User: The target is a KTSC domain-containing protein.

Target sequence: MMKLSPVISKKLVAVGYNPFSMILRIQLKNGMYDFFNVPESVYTGLLNAHSKSYYHNTYIKNSYRYTKI

Starting antibody Fv: VH: QVQLVQSGAEVKKPGASVKVSCKAFGYTSTAVVIHWVRQAPGQGLEWVGWILLRNGNTNYAQKFQGRVTMTRDTSISTAYMELSRLRSDDTAVYYCARYDPAKGAFDIWGQGTMVTVSS VL: DIQMTQSPSSVSASVGDRVTIACRASESISNMLNWYQQRPGKAPQLLIYAATKLQSGVPSRFSGSGSGTDFTLTINSLQPEDFATYYCQQLSATPTTFGGGTKLEIK

Modelled complex:
Amino acid sequence: MMKLSPVISKKLVAVGYNPFSMILRIQLKNGMYDFFNVPESVYTGLLNAHSKSYYHNTYIKNSYRYTKI
Amino acid sequence: QVQLVQSGAEVKKPGASVKVSCKAFGYTSTAVVIHWVRQAPGQGLEWVGWILLRNGNTNYAQKFQGRVTMTRDTSISTAYMELSRLRSDDTAVYYCARYDPAKGAFDIWGQGTMVTVSS
Amino acid sequence: DIQMTQSPSSVSASVGDRVTIACRASESISNMLNWYQQRPGKAPQLLIYAATKLQSGVPSRFSGSGSGTDFTLTINSLQPEDFATYYCQQLSATPTTFGGGTKLEIK
């Protein structure tokens, strides 16, 4: 099972990534989401972003298919 | 060294459209977000919108919805901003700027493109 | 939208002076505040990001402080090349917004 690491963010609570399945899991304050076919570089970009909320909105939210879990 | 180089100055009549280009040099990645910011003569900075070069996703300031279109050509690392139905108050210098997600800031700016709209 | 109120709108100072410029956000933006310098006829240039961190190549006489809603740019020992307009910017929320600018003029 994918391990989530807590993050400091206005909107995001925790994130996790499985490089074999290429699934990025994001715990938001309003739910948990799996984003599919996400390159590892996008995950590491999210971890290193100054604003993880802004990064999510610009690089992830409308760029990858997802499901609420 | 990363640089953003914009197209040259434009003079337009009201009702016309303008398309400004912003070419990136020194990049090896298409994971770049380009923001557009304008500045009317003697005025402050006003955000127009952004485009993600990788997939063409955009976000526009509400003021420009329906009049602005941002596009890109990843083969030449170029972003475009087109503003239609021009008015005299669209006269401004239009800048492109790179968003750096690690800094959370616009760390590289183009030189600006003067767009003059006069009757 | 998050409104950024910048003060003063202009300041006149002498070389060697210490100058302070304020920026206030209409709601908390944590440390997601940037400062830009714009010299006459030139594009803006990033000066400070994350409220306090200097961009590469920026002289140490520039410093930023603040968190939440109240932020300050300080220039210690003003130099002739520092005469410019300074803008703050929040990048906490879309749309990103700028302060109205502070024009720094030599006495």
């Amino acid at each position: 099972m994918m391990k989530l690491s807590p993050v400091i963010s206005k909107k995001l609570v925790a994130v996790g990534y499985n490089p074999f399945s290429m699934i990025l899991r994001i715990q938001l304050k309003n739910g948990m989401y799996d984003f599919f076919n996400v390159p590892e570089s996008v995950y590491t970009g999210l971890l290193n972003a100054h604003s993880k909320s802004y990064y999510h909105n610009t690089y992830i939210k409308n760029s990858y298919r997802y499901t609420k879990i | 060294q990363v640089q953003l180089v914009q197209s040259g100055a434009e003079v337009k009549k009201p009702g016309a459209s303008v398309k400004v280009s912003c070419k990136a040099f020194g990049y090896t990645s298409t994971a770049v977000v380009i923001h557009w910011v304008r500045q009317a003569p003697g005025q402050g900075l006003e955000w127009v919108g952004w485009i993600l070069l990788r997939n063409g996703n955009t976000n526009y300031a509400q003021k420009f919805q329906g009049r602005v279109t941002m596009t890109r050509d990843t083969s030449i690392s170029t972003a475009y901003m087109e503003l239609s139905r021009l008015r005299s108050d669209d006269t401004a210098v239009y800048y492109c700027a790179r968003y750096d997600p690690a800094k959370g800031a616009f760390d590289i700016w183009g030189q600006g493109t003067m767009v003059t709209v006069s009757s | 939208d998050i409104q950024m109120t910048q003060s003063p709108s202009s300041v006149s100072a002498s070389v060697g002076d210490r100058v302070t410029i304020a920026c206030r956000a209409s709601e908390s933006i944590s440390n997601m505040l940037n400062w830009y310098q714009q010299r006459p006829g030139k594009a803006p240039q990033l000066l400070i990001y994350a409220a306090t961190k200097l961009q590469s190549g920026v002289p140490s006489r520039f410093s930023g402080s603040g968190s939440g809603t109240d932020f300050t740019l300080t220039i210690n020992s003003l130099q002739p090349e520092d005469f410019a307009t300074y803008y703050c910017q929040q990048l906490s929320a879309t749309p990103t917004t700028f302060g109205g600018g502070t024009k720094l003029e030599i006495k």

Expert: All structures and outcomes here are computed predictions, untested by experiment.

User: Numbering each chain sequentially, how does VH R54K/N55Q fare?

Expert: It underperforms the start in silico. In CDR-H2, Arg54 hydrogen-bonds to target Tyr64, and Asn55 to target Ser63. Altering their reach may disrupt these bonds, but the candidate has no reliable modelled placement.

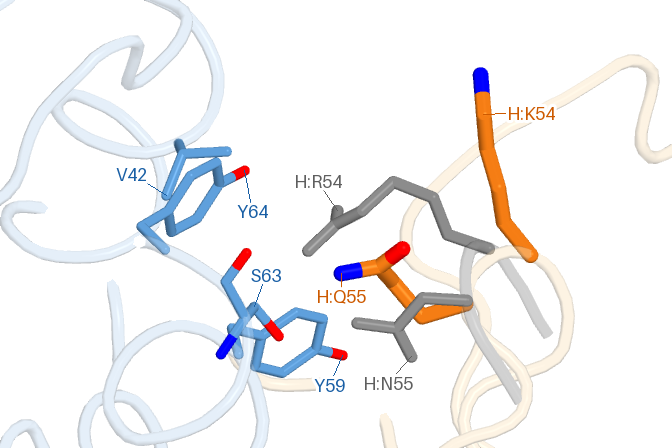
VH R54K/N55Q overlaid on the earlier pose, with old side chains gray, new ones orange, and target Val42, Tyr59, Ser63 and Tyr64 blue. Each close-up shows one of several predicted models, with close polar atoms joined by dashes; the text goes by what most predictions agree on, which may be fewer bonds.

User: What about VH N57G/Y99F?

Expert: Predicted binding is weaker. Glycine removes the CDR-H2 amide that bonds to target Ser63 and the Asn62 backbone. Phenylalanine strips the hydroxyl from a CDR-H3 ring lying against target Tyr54 and Tyr59. Either loss could matter, and the new pose is uncertain.

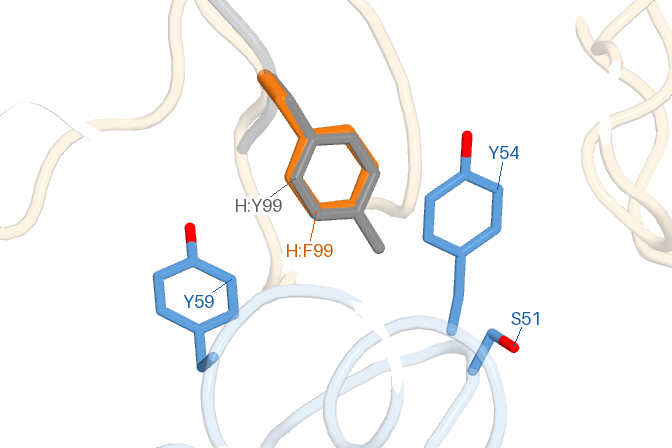
VH Y99F overlaid on the earlier pose, with target Ser51, Tyr54 and Tyr59.

User: And VL A93D?

Expert: This candidate is a better predicted binder and becomes the baseline. Ala93 in CDR-L3 has no consistent target contact, while aspartate grazes target Lys11 and Tyr54. Attraction to the lysine may help, though such faint contacts explain little.

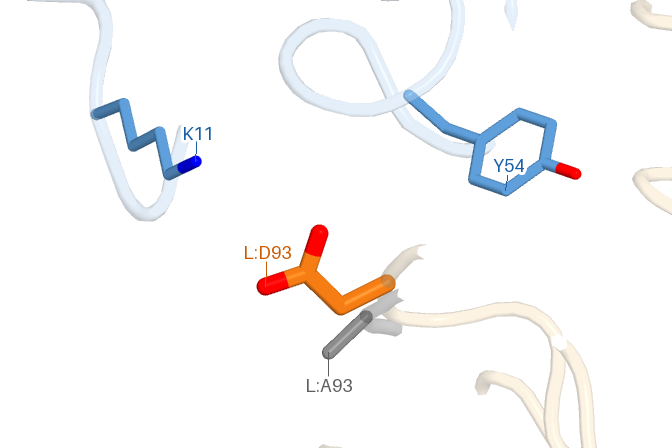
VL A93D beside target Lys11 and Tyr54.

User: What does VL E27R/A50V do?

Expert: It is computed to be strongly unfavorable. Glu27 in CDR-L1 forms a salt bridge with target Lys10, which arginine would probably repel. Valine adds bulk where CDR-L2 brushes target His50. No dependable pose emerges, and the effects cannot be separated.

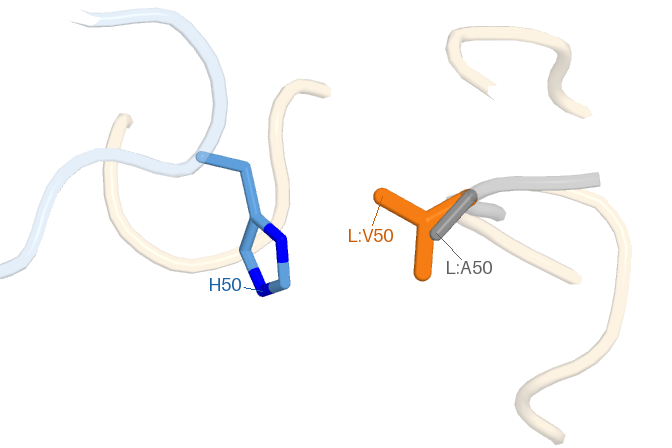
VL A50V near target His50.

User: How about VH L52M/N57Y/Y99W?

Expert: Predicted binding is much weaker. In the baseline, VH Leu52 and Tyr99 both rest against target Tyr59, while VH Asn57 supplies hydrogen bonds. Longer or larger side chains may crowd this surface, but their placement is unresolved.

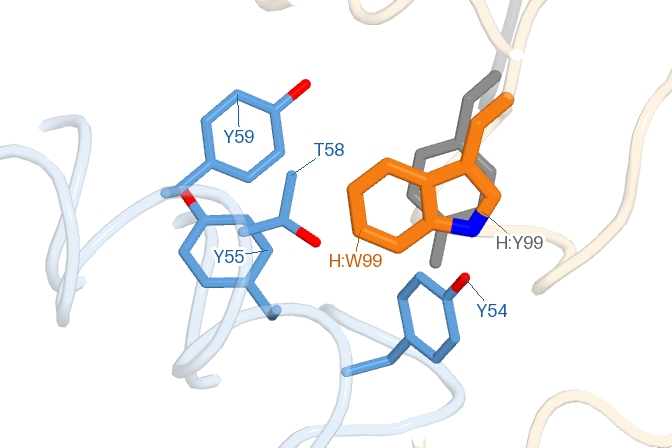
VH Y99W among target Tyr54, Tyr55, Thr58 and Tyr59.

User: What happens with VL M32F/T94D?

Expert: It far outperforms the baseline in silico, and both changes carry forward. In CDR-L1, Met32 contacts target Ser51, whereas phenylalanine's flat ring also covers His50. In CDR-L3, Thr94 only skims target Tyr54 and Asn57, whereas aspartate, a good acceptor, sits against Tyr54 and hydrogen-bonds to it. Either change, or both, could explain the gain.

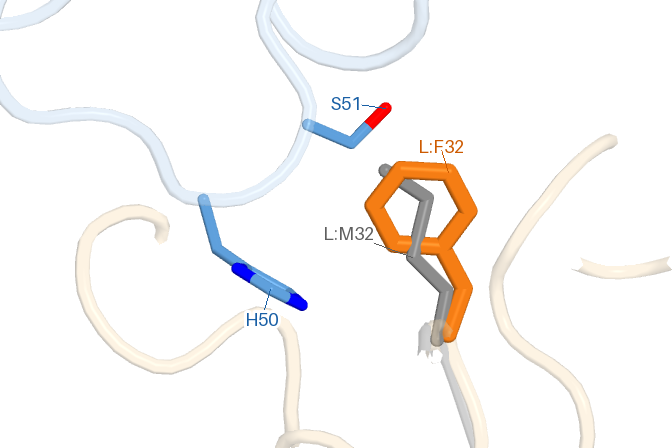
VL M32F with target His50 and Ser51.

User: And VH Y99W/K103N with VL F32N?

Expert: This is a much poorer predicted binder. VH Trp99 keeps target Tyr54 but trades Tyr59 for Tyr55, and VH 103 remains marginal to target His50. VL Asn32 replaces ring packing with a hydrogen bond to that histidine. VH Arg54 also loses its bond to target Tyr64. The lost packing plausibly contributes.

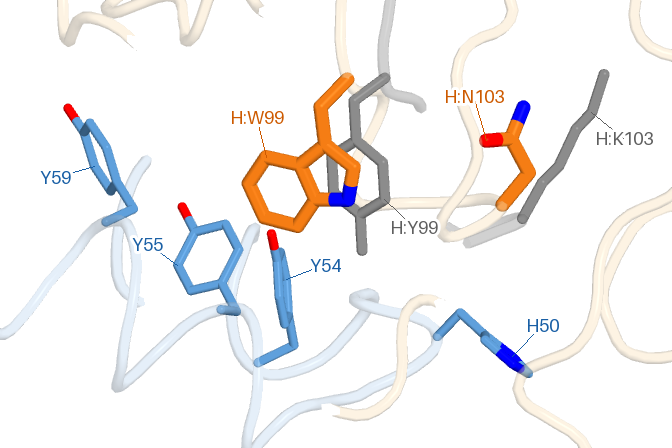
VH Y99W/K103N with target His50, Tyr54, Tyr55 and Tyr59.

User: What about VH Y99M alone?

Expert: It underperforms in silico. Methionine retains target Tyr54 but not Tyr59. VH His35 and the VL Leu91 backbone gain hydrogen bonds, but VH Arg54 and VL Asp94 lose theirs, and VH Pro101 leaves target Tyr59. This suggests that a ring spanning both target tyrosines also steadies neighboring contacts.

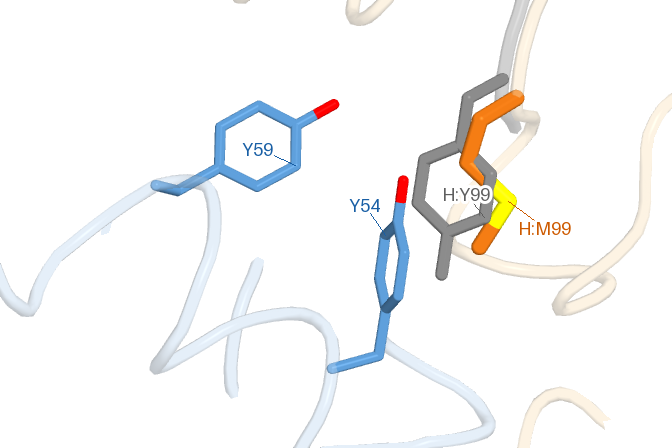
VH Y99M beside target Tyr54 and Tyr59.

User: How does VH L52N/Y99F compare?

Expert: Predicted binding is far weaker, with no trustworthy pose. Both original residues press against target Tyr59. Polar asparagine may be a poor substitute for leucine beside that ring, although the missing hydroxyl at VH 99 could also matter.

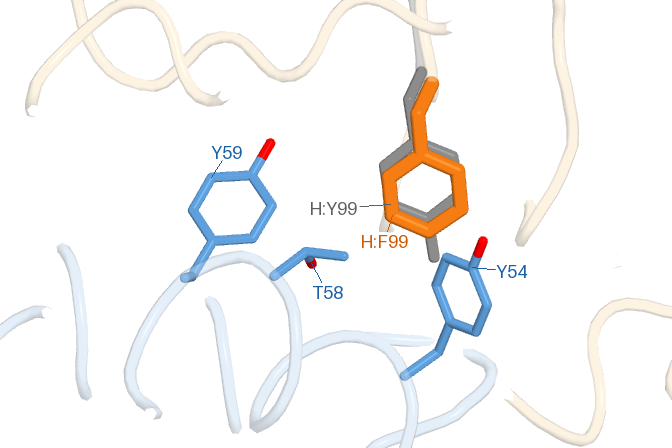
VH Y99F with target Tyr54, Thr58 and Tyr59.

User: And VH A102V?

Expert: It is computed to be about neutral, so the baseline stays. The CDR-H3 alanine lightly touches target Asn48, Ala49 and His50. Valine settles against Asn48, but extra hydrocarbon beside this polar residue apparently adds little.

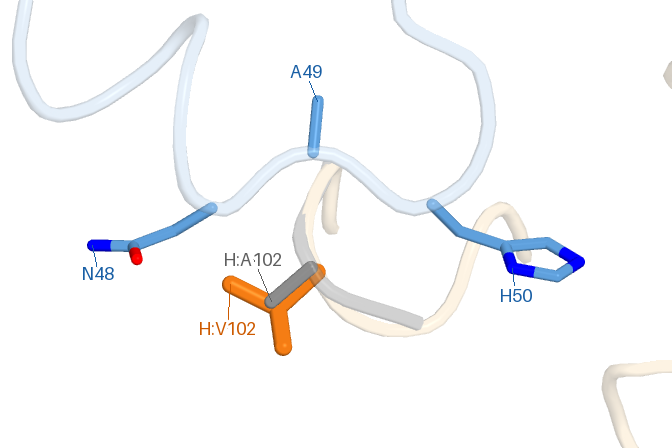
VH A102V near target Asn48, Ala49 and His50.

User: What about VH G104L with VL F32H/D94E?

Expert: It underperforms by a wide margin in silico. Leucine adds bulk where CDR-H3 grazes target His50, histidine makes the VL 32 ring more polar, and glutamate lengthens the side chain bonded to target Tyr54. Each could disturb the fit, but the pose is too uncertain to tell.

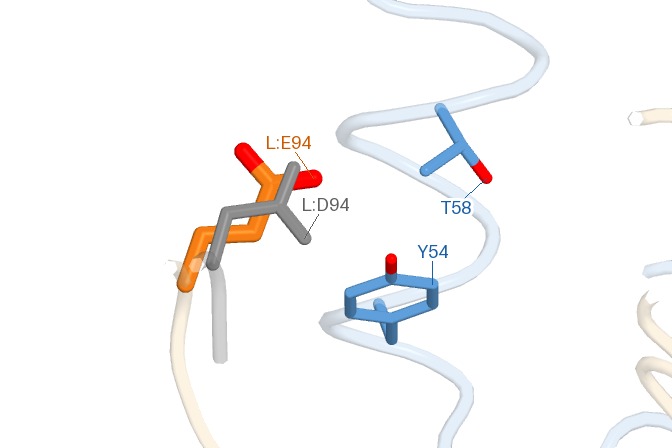
VL D94E overlaid on the earlier pose, with target Tyr54 and Thr58.

User: How does VH A31I/N55Q with VL F32N fare?

Expert: The combination is computed to be highly unfavorable. VH 31, in CDR-H1, loses its faint contact with target Tyr59, and VL Asn32 again swaps packing for a bond to target His50. VH Gln55 leaves target Ser63, bonding to the Asn37 backbone and lying against Pro39 and Tyr64. VH Val32, His35 and Trp50 gain contacts while VH Arg54 and Asn57 lose their bonds, suggesting a shifted interface.

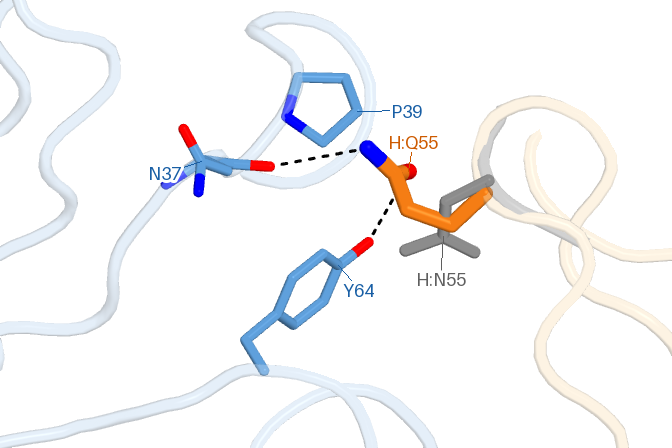
VH N55Q with target Asn37, Pro39 and Tyr64, the old binder overlaid on the new pose.

User: And VH V33F/R54Y?

Expert: It is a far poorer predicted binder. Phenylalanine in CDR-H1 keeps valine's contact with target Tyr59 and adds Thr58, but VH Tyr99 loses Tyr59, perhaps through crowding. The new VH Tyr54 merely brushes target Pro39 and Tyr64, without arginine's hydrogen bond.

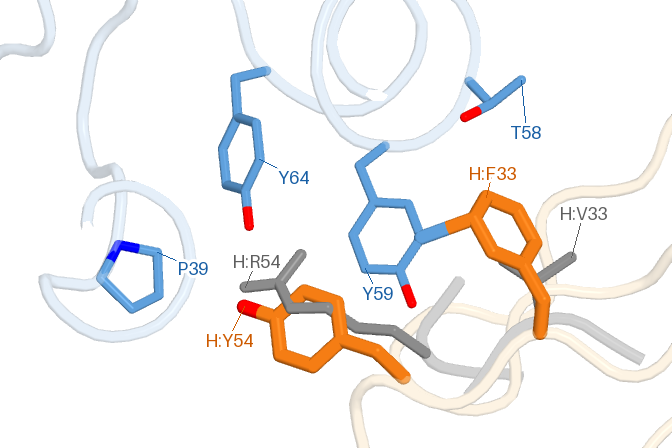
VH V33F/R54Y with target Pro39, Thr58, Tyr59 and Tyr64.

User: What does VL A50Y do?

Expert: Predicted binding becomes much weaker. Alanine now lies against target His50, as does tyrosine, and VL Asp93 even gains a salt bridge to target Lys10. The contacts do not explain the drop, though limited room is one possibility.

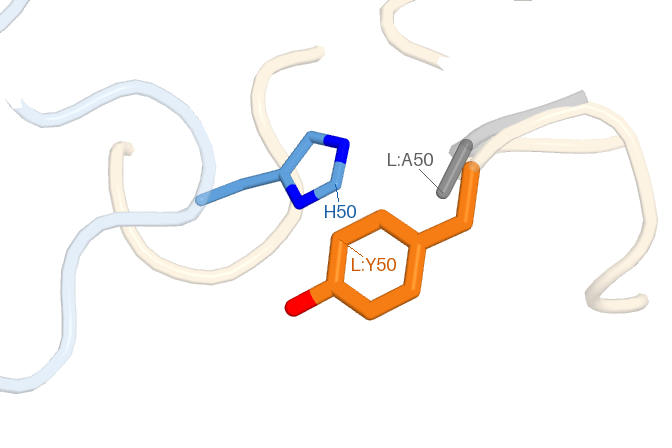
VL A50Y beside target His50.

User: How about VH Y99V with VL D93M?

Expert: It is computed to be unfavorable. Valine reaches target Tyr54 but not Tyr59. VL 93 exchanges glancing contacts with target Tyr54 and Asn57 for uncharged packing against Lys10. VL Asp94 moves from target Tyr54 to bond with Asn57, while VH His35 bonds to that tyrosine instead. As with Y99M, losing the bridging ring may contribute.

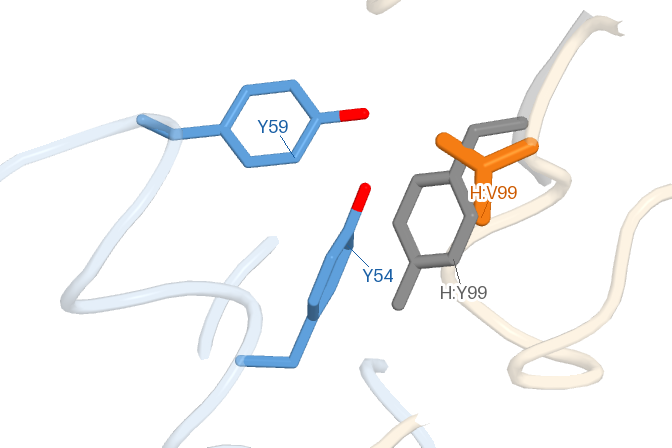
VH Y99V with target Tyr54 and Tyr59.

User: And VH A31D/N55Q/G104N?

Expert: It outperforms the baseline in silico and replaces it. VH Asp31 firms up alanine's faint contact with target Tyr59. VH Asn104 nestles against target His50 and Ser51, where glycine only grazes His50. VH Gln55 leans on target Ser63 instead of bonding to it, and bonds to Tyr64 as VH Arg54 lets go. N55Q also appears in poorer candidates, and no single change can take the credit.

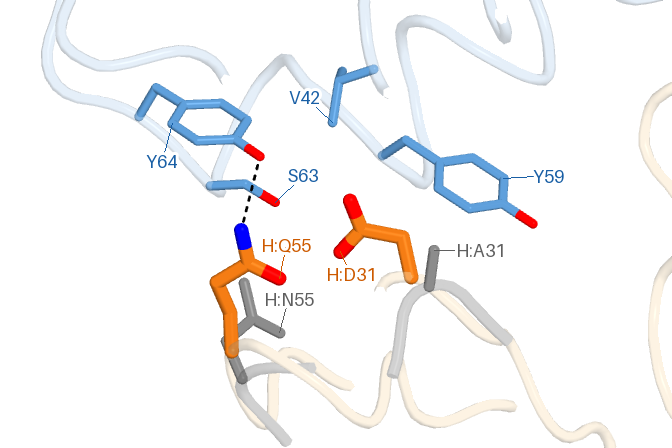
VH A31D/N55Q with target Val42, Tyr59, Ser63 and Tyr64.

User: Which candidate is best overall?

Expert: The one carrying VH A31D/N55Q/G104N and VL M32F/A93D/T94D. It has a confidently modelled interface and far stronger predicted binding than the start.

Its sequence: VH: QVQLVQSGAEVKKPGASVKVSCKAFGYTSTDVVIHWVRQAPGQGLEWVGWILLRQGNTNYAQKFQGRVTMTRDTSISTAYMELSRLRSDDTAVYYCARYDPAKNAFDIWGQGTMVTVSS VL: DIQMTQSPSSVSASVGDRVTIACRASESISNFLNWYQQRPGKAPQLLIYAATKLQSGVPSRFSGSGSGTDFTLTINSLQPEDFATYYCQQLSDDPTTFGGGTKLEIK

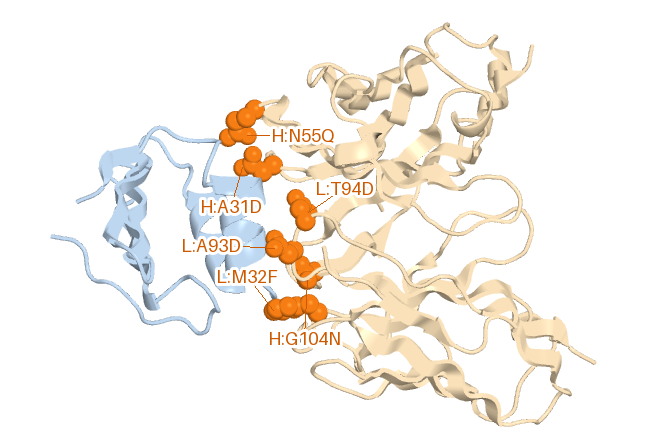
The final complex, with target pale blue, binder pale orange and changed side chains as orange spheres.

User: What does this target want from a binder?

Expert: The predictions favor close packing around its helical tyrosines. VH Tyr99 spans target Tyr54 and Tyr59. VH Asp31 and the nonpolar Val33, Leu52 and Pro101 surround Tyr59, with VH Trp50 against target Thr58. Target Tyr54 takes VL Leu91 and a short hydrogen-bond acceptor, VL Asp94.

Around target His50 and Ser51, they favor phenylalanine at VL 32, small VL Ala50, polar VH Asn104, and hydrogen bonds from VL Asn31 and the VH Pro101 backbone. Amides at VH 55 and 57 suit the target's Asn62 to Tyr64 loop, and acids at VL 27 and 93 appear to suit its nearby lysines.

They argue against replacing VH Tyr99 or enlarging VL Ala50. Polar residues at VL 32 or VH 52, a large ring at VH 33 and positive charge at VL 27 also look unfavorable, though that evidence comes only from combined changes.